The target is a DUF4160 domain-containing protein from Pseudomonadota.

Target sequence: MARVHTIGKTIITVYANDHLPPHFHIVHPDFEALIVIEDFSVYAGDLKGPAGRSAIEWARANVAEIKAEWNRVNPRYPVK

Starting antibody Fv, numbered sequentially along each of its chains, VH and VL: VH: QVQLQESGPGLVKPSETLSLTCTVSGFSTSSYAVHWVRQAPGKGLEWLGVIEPDRETDYNTPFTSRLTISVDTSKNQFSLKLSSVTAADTAVYYCARAVEYSIDHWGQGTLVTVSS VL: EIVLTQSPDFQSVTPKEKVTITCRASQSVGALLHWYQQKPDQSPKLLIKHASPGVSGIPSRFSGSGSGTDFTLTINSLEAEDAATYYCQQGKGLPVTFGQGTKLEIK

This is the structural model for those sequences.
Amino acid sequence: MARVHTIGKTIITVYANDHLPPHFHIVHPDFEALIVIEDFSVYAGDLKGPAGRSAIEWARANVAEIKAEWNRVNPRYPVK
Amino acid sequence: QVQLQESGPGLVKPSETLSLTCTVSGFSTSSYAVHWVRQAPGKGLEWLGVIEPDRETDYNTPFTSRLTISVDTSKNQFSLKLSSVTAADTAVYYCARAVEYSIDHWGQGTLVTVSS
Amino acid sequence: EIVLTQSPDFQSVTPKEKVTITCRASQSVGALLHWYQQKPDQSPKLLIKHASPGVSGIPSRFSGSGSGTDFTLTINSLEAEDAATYYCQQGKGLPVTFGQGTKLEIK
Repeated sequence: MARVHTIGKTIITVYANDHLPPHFHIVHPDFEALIVIEDFSVYAGDLKGPAGRSAIEWARANVAEIKAEWNRVNPRYPVK
Repeated sequence: QVQLQESGPGLVKPSETLSLTCTVSGFSTSSYAVHWVRQAPGKGLEWLGVIEPDRETDYNTPFTSRLTISVDTSKNQFSLKLSSVTAADTAVYYCARAVEYSIDHWGQGTLVTVSS
Repeated sequence: EIVLTQSPDFQSVTPKEKVTITCRASQSVGALLHWYQQKPDQSPKLLIKHASPGVSGIPSRFSGSGSGTDFTLTINSLEAEDAATYYCQQGKGLPVTFGQGTKLEIK
């Protein structure tokens, strides 16, 4: 597991050898969601409350770091 | 709020098809996967398969020829059909909600006995 | 297929003691390892997801740790209601697999 960032109890992470479309996970005790890197749509799960909003805000501002980590651990499916 | 409830006949004859329904509420069937897991009496948990939000299915290898998992979104119902059952298929059957393979809610389970 | 092996299979424990259950994966699952509690005649209940944080509504005495192949579920100060069977589950790959279970009984 490649943790990209942590905000309180919320973890933003990517996983090695993962499936398409390129995505990252937001993991929290109350919710979990997979977010498509290309357009930030919710691939699966839900985001809830201030923790979900904070995670998305950070991820949008830091998408380059998320892309870099996806590319490092999923080199078969690089994102530009 | 999130609820899953299995239903179906508790007794199935050998060689027939086991057919179960899982009725769900409190979540969108387009946002979550549903898994089917069974547990033979006194035994551990055995994963049967999954239906993803995009309706793609994956089945555990021993079941690929006998198992069908489907969804009727208008009824909020998932279905499991397992053909050609034997006594070895006697188990409690669970449907469960997941974000991919992270299962976070389980139904109550329904016992299915395969007996003449 | 990723095999999960739990230890011990069974443990009889005294209330208020610390209990440790391990799960070993046959290949790396990263942090994609989850723990479930199953009380007699009940369905499993999620305790720990992604190896470490407890989910909401789970008593704080439950904690998880580990990554890769070696994982631990810890119960600090066991309570009588914790008598149950505990399962680990990997979410890294298909087929989804569970450990064989660890049954805890109260002395």

Every structure and binding outcome here is a computational prediction, not a measurement.

## Design 1

Imagine the starting antibody, the first parent, with VH Y32F, D54Y and V99L. How does its affinity compare? It is predicted to be comparable, so the parent stays. VH F32 still rests on target G45 and D46 but cannot hydrogen-bond to D46. VH L99 trades target G45 for L34, VH Y54 grazes target Y43, and VH S102 loses its hydrogen bond to target E32. Individual effects may be small or may cancel.

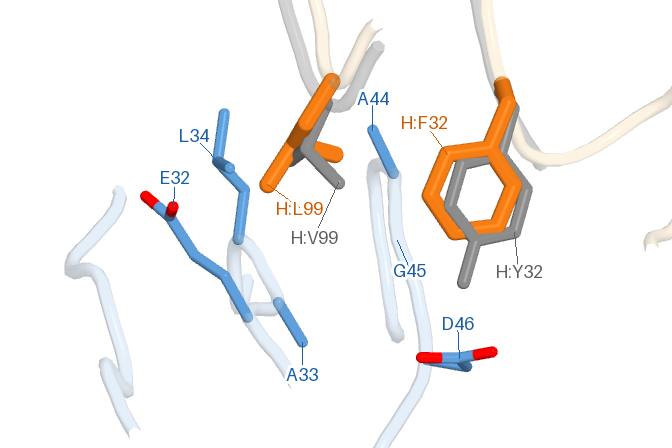
VH V99L and Y32F near target E32, L34, G45 and D46, with old side chains gray, new ones orange and target residues blue. Each close-up shows one of several predicted models, with close polar atoms joined by dashes; the text goes by what most predictions agree on, which may be fewer bonds.

## Design 2

Is the target bound less tightly after VL P53V? No, far more tightly in the prediction, and this becomes the parent. The proline has no steady contact, whereas valine packs against target V27, as VL K49 now does too. Covering this hydrophobic strand residue probably explains the gain.

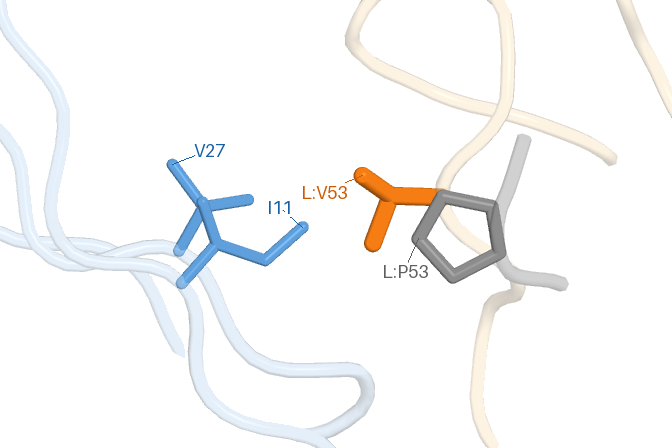
VL P53V with target I11 and V27.

## Design 3

Is VH Y32L a gain or a loss? A predicted loss. Leucine keeps the contact with target G45 but neither packs against nor hydrogen-bonds to D46. Since phenylalanine is tolerated among the changes of design 1, the ring may matter more than the hydroxyl.

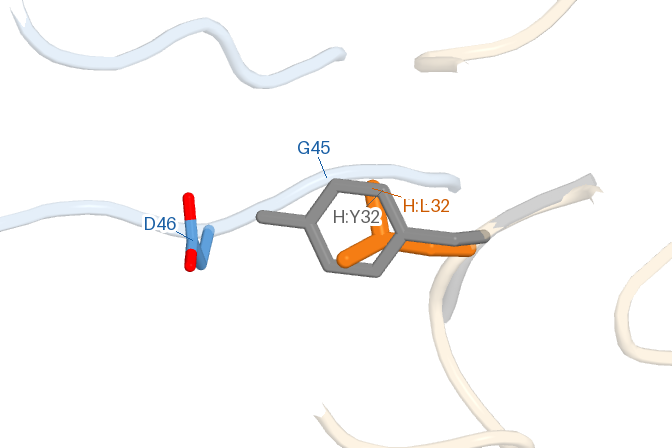
VH Y32L beside target G45 and D46.

## Design 4

Is VL S56T beneficial, detrimental or neutral? It is computed to be neutral, and serine stays. Threonine preserves the hydrogen bonds to target D30 and the P29 backbone. Its extra packing against D30 brings no evident benefit.

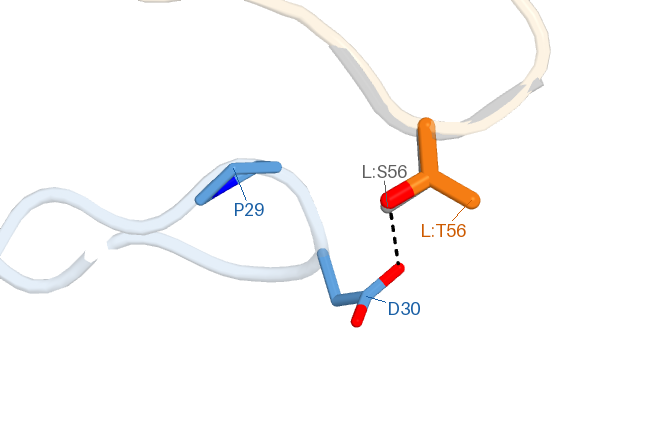
VL S56T beside target P29 and D30.

## Design 5

Does VH S102Y favor or disfavor binding? It strongly disfavors predicted binding. Tyrosine still hydrogen-bonds to target E32, but VH V99 loses target A44 and VL K49 loses target V27. The bulky ring seems to unsettle the surrounding packing.

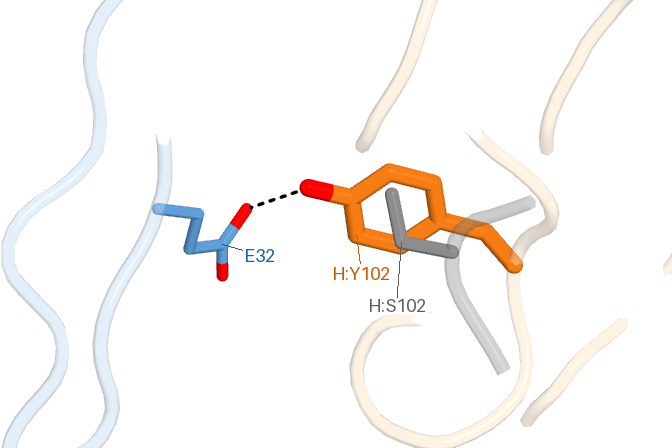
VH S102Y with target E32.

## Design 6

True or false: VL H50Y boosts affinity? False; predicted affinity falls sharply. Histidine hydrogen-bonds to both target Y15 and E32. Tyrosine packs against the same residues but drops the Y15 bond, while VL K49 loses target V27. Histidine's compact ring, with its two nitrogens, appears better matched.

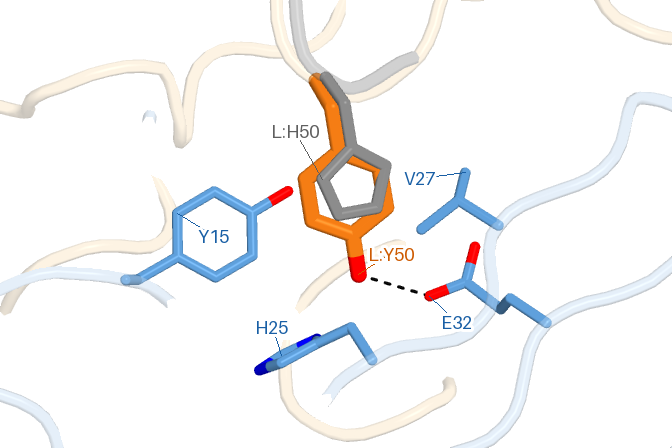
VL H50Y among target Y15, H25, V27 and E32.

## Design 7

Suppose only VL K49N distinguishes a design from the parent. How does affinity compare? It is predicted to be far lower. This framework lysine lies against target V27, hydrogen-bonds to the H28 and F31 backbone, and forms a salt bridge with E32. Short, neutral asparagine probably cannot do the same, though the variant has no reliable modelled position.

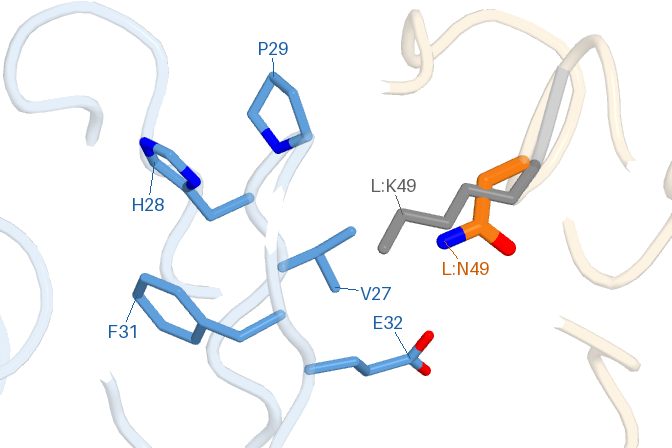
VL K49N laid onto the parent's pose, near target V27, H28, F31 and E32.

## Design 8

Does VH Y32R loosen the hold on the target? Yes, greatly, according to the prediction. Arginine might seem a natural partner for target D46, but it removes the ring lying over G45 and D46. The complex cannot be placed with confidence, so this explanation is tentative.

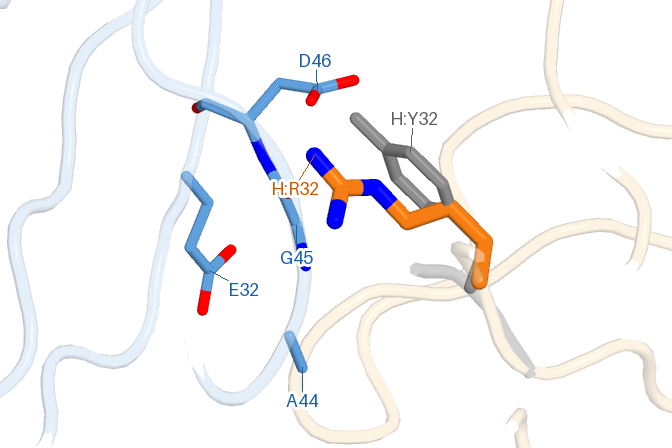
VH Y32R laid onto the parent's pose, near target G45 and D46.

## Design 9

Does binding gain or lose from VH V99I? It is predicted to lose. Isoleucine retains target E32 and A44 but leaves G45, and VH S102 stops hydrogen-bonding to target E32. Design 1 shares those losses without a net penalty, so they do not fully explain this result.

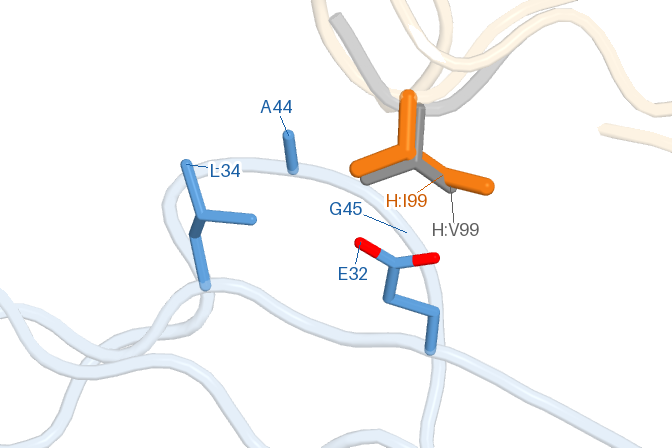
VH V99I among target E32, L34, A44 and G45.

## Design 10

Which describes VL S56D: beneficial, detrimental or neutral? Detrimental, as modelled. The backbone bond to target P29 survives, but the hydrogen bond to D30 gives way to neighboring negative charges, which probably repel. VL K49 also loses target V27.

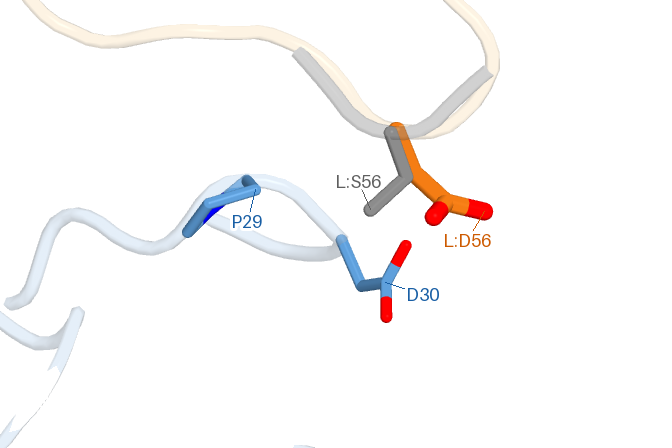
VL S56D beside target P29 and D30.

## Design 11

Do VL A31P, V53I and S56N together favor binding? They strongly disfavor it in the prediction. The parent's residues touch target M1, V27 and the P29–D30 loop, respectively. No dependable pose emerges for the variant, and no single change can be blamed.

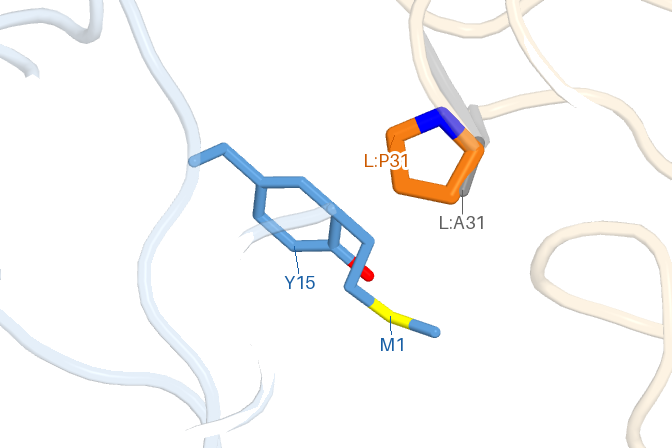
VL A31P laid onto the parent's pose, near target M1 and Y15.

## Design 12

Is it true that VL H50W raises affinity? No, computed affinity drops steeply. Tryptophan additionally reaches target M1, T13 and H25. Yet, like tyrosine, it forfeits the hydrogen bond to target Y15, and VL K49 again loses target V27. Broader contact apparently cannot replace histidine's fit.

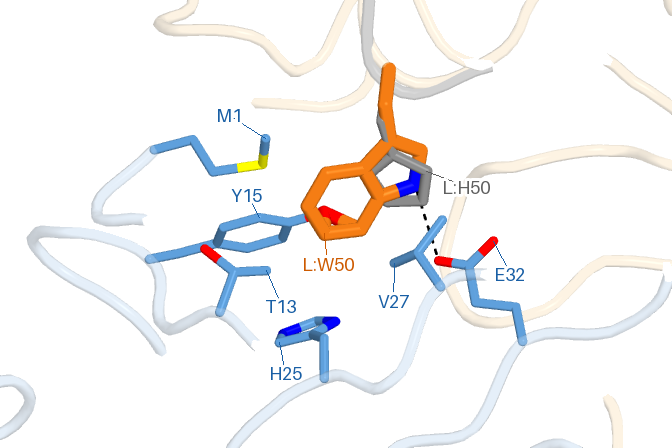
VL H50W among target M1, T13, Y15, H25, V27 and E32.

## Design 13

How does a design with VH E100H, VH S102T and VL G54L compare? Its predicted affinity is higher, making it the new parent. VH H100 keeps the hydrogen bond to target H19 but leaves L34. VH T102 only brushes target E32, where serine had a hydrogen bond. VL L54, like glycine, hardly meets target P29, although VL V53 now packs there. That packing may help, but no change is isolated.

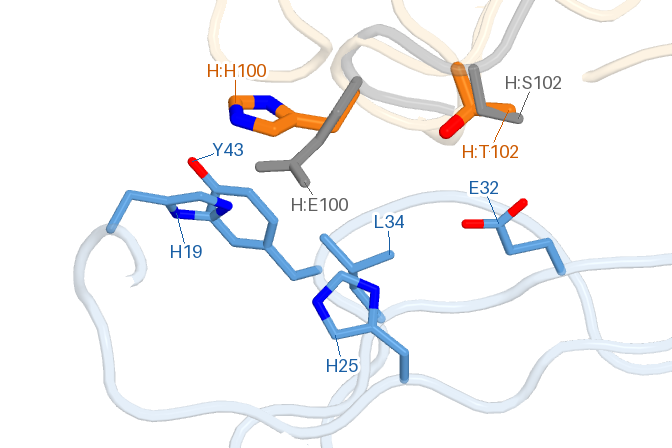
VH E100H and S102T near target H19, E32 and L34.

## Design 14

Is binding weaker after VL G30E? No, it is predicted to be stronger, and the change is carried forward. Glycine has no steady contact. Glutamate hydrogen-bonds to the backbone of target M1 and A16 and lies against both and Y15, plausibly adding an anchor. VH T102 also gains a hydrogen bond to target E32, while VL K92 loses one to target N17.

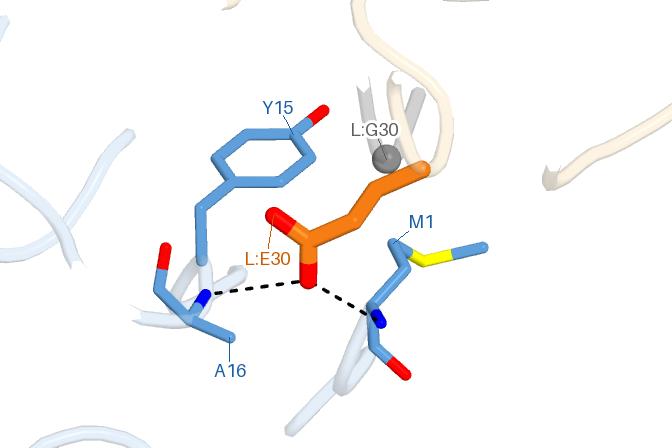
VL G30E with target M1, Y15 and A16.

## Design 15

Do VL K49I, V55F and K92L amount to a gain or a loss? A large predicted loss. VL I49 keeps target V27 but lacks lysine's salt bridge and hydrogen bonds. VL L92 gives up the bond to the target A16 backbone, and VL F55 remains peripheral. Design 7 suggests that losing VL K49 contributes heavily.

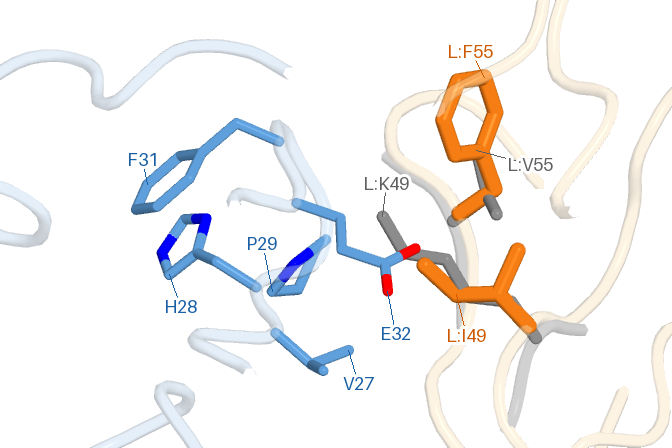
VL K49I and V55F near target V27, H28, P29, F31 and E32.

## Design 16

Is combining VL V53D, V55Y and S56D beneficial, detrimental or neutral? Severely detrimental in the prediction. VL D53 loses hydrophobic target V27, VL D56 sits close to acidic target D30, and VL Y55 only skims target P29. VH T102 also loses target E32. Both aspartates look unsuitable, though their effects are not separated.

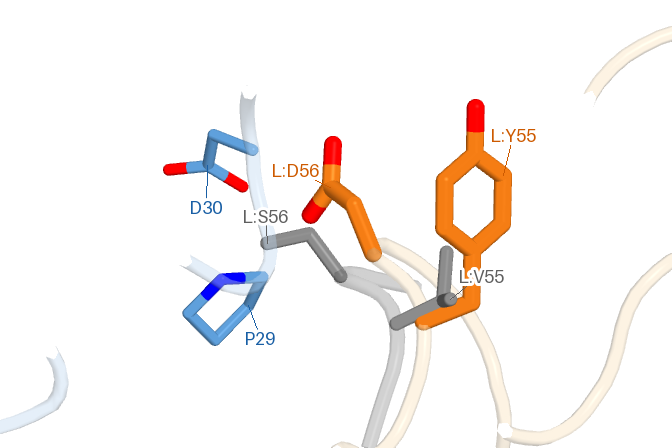
VL S56D and V55Y beside target P29 and D30.

## Design 17

Does VL S52I favor or disfavor binding? It is predicted to do neither, so the parent stays. Serine scarcely reaches target R3, while isoleucine packs against target I11. An added hydrophobic contact need not bring an advantage.

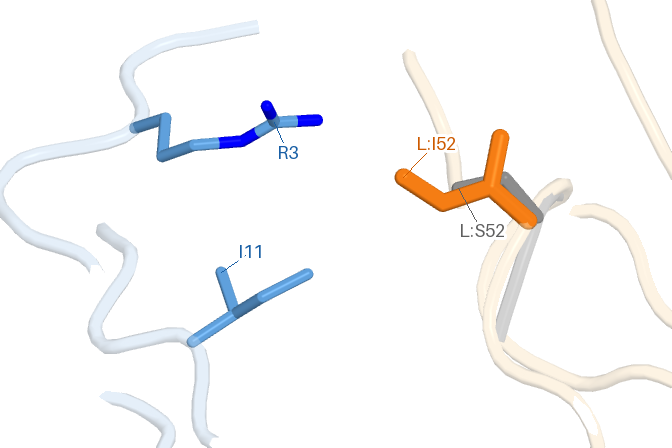
VL S52I with target R3 and I11.

## Design 18

True or false: VH T102K increases affinity? False; modelled affinity goes down. Lysine replaces threonine's hydrogen bond and packing at target E32 with a salt bridge, and VH H100 gains contacts. However, VH V99 loses target G45 and VL A31 loses target Y15. As with tyrosine here, a large side chain may disturb the wider fit.

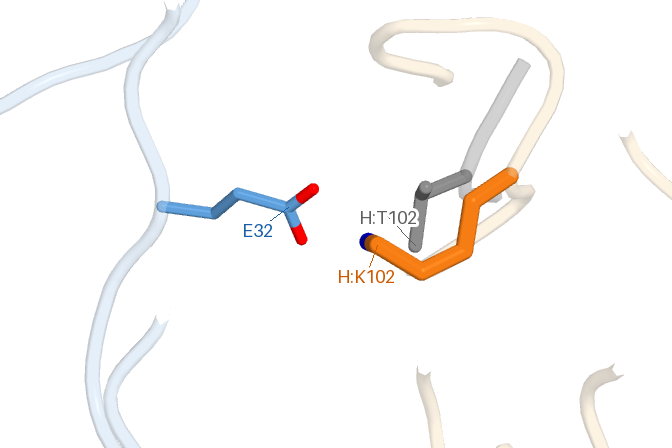
VH T102K with target E32.

## What the target wants

Design 14 is the best overall, with far better predicted binding than the start. It carries VH E100H and S102T, and VL G30E, P53V and G54L.

Its sequence: VH: QVQLQESGPGLVKPSETLSLTCTVSGFSTSSYAVHWVRQAPGKGLEWLGVIEPDRETDYNTPFTSRLTISVDTSKNQFSLKLSSVTAADTAVYYCARAVHYTIDHWGQGTLVTVSS VL: EIVLTQSPDFQSVTPKEKVTITCRASQSVEALLHWYQQKPDQSPKLLIKHASVLVSGIPSRFSGSGSGTDFTLTINSLEAEDAATYYCQQGKGLPVTFGQGTKLEIK

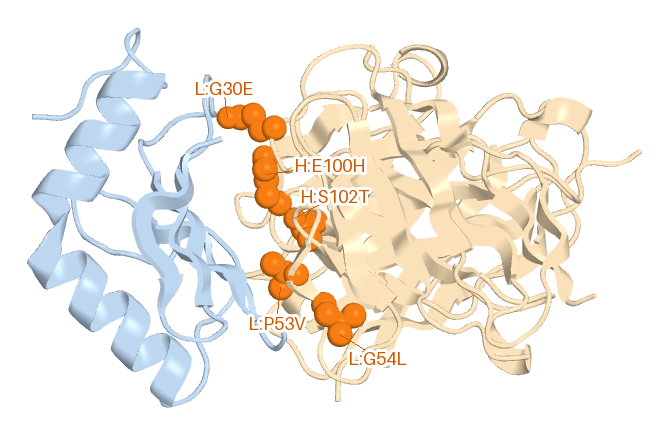
The final complex, with the target pale blue, the binder pale orange and side chains that differ from the start as orange spheres.

The predictions favor an interface centered on target V27 and E32. It uses lysine at VL 49 for its salt bridge and bonds to the target backbone, histidine at VL 50 to link target Y15 and E32, and hydrophobic valine at VL 53 against target V27 and P29.

Around that center, they favor an aromatic ring at VH 32, valine over isoleucine at VH 99, and small hydroxyl side chains at VH 102 and VL 56. Glutamate at VL 30 reaches the backbone of target M1 and A16. VH H100 and VL K92 supply further hydrogen bonds, though neither is tested alone.

The predictions argue against replacing VL K49, enlarging VL 50 or VH 102, removing the ring at VH 32, or placing acidic side chains by target D30 and, less certainly, V27.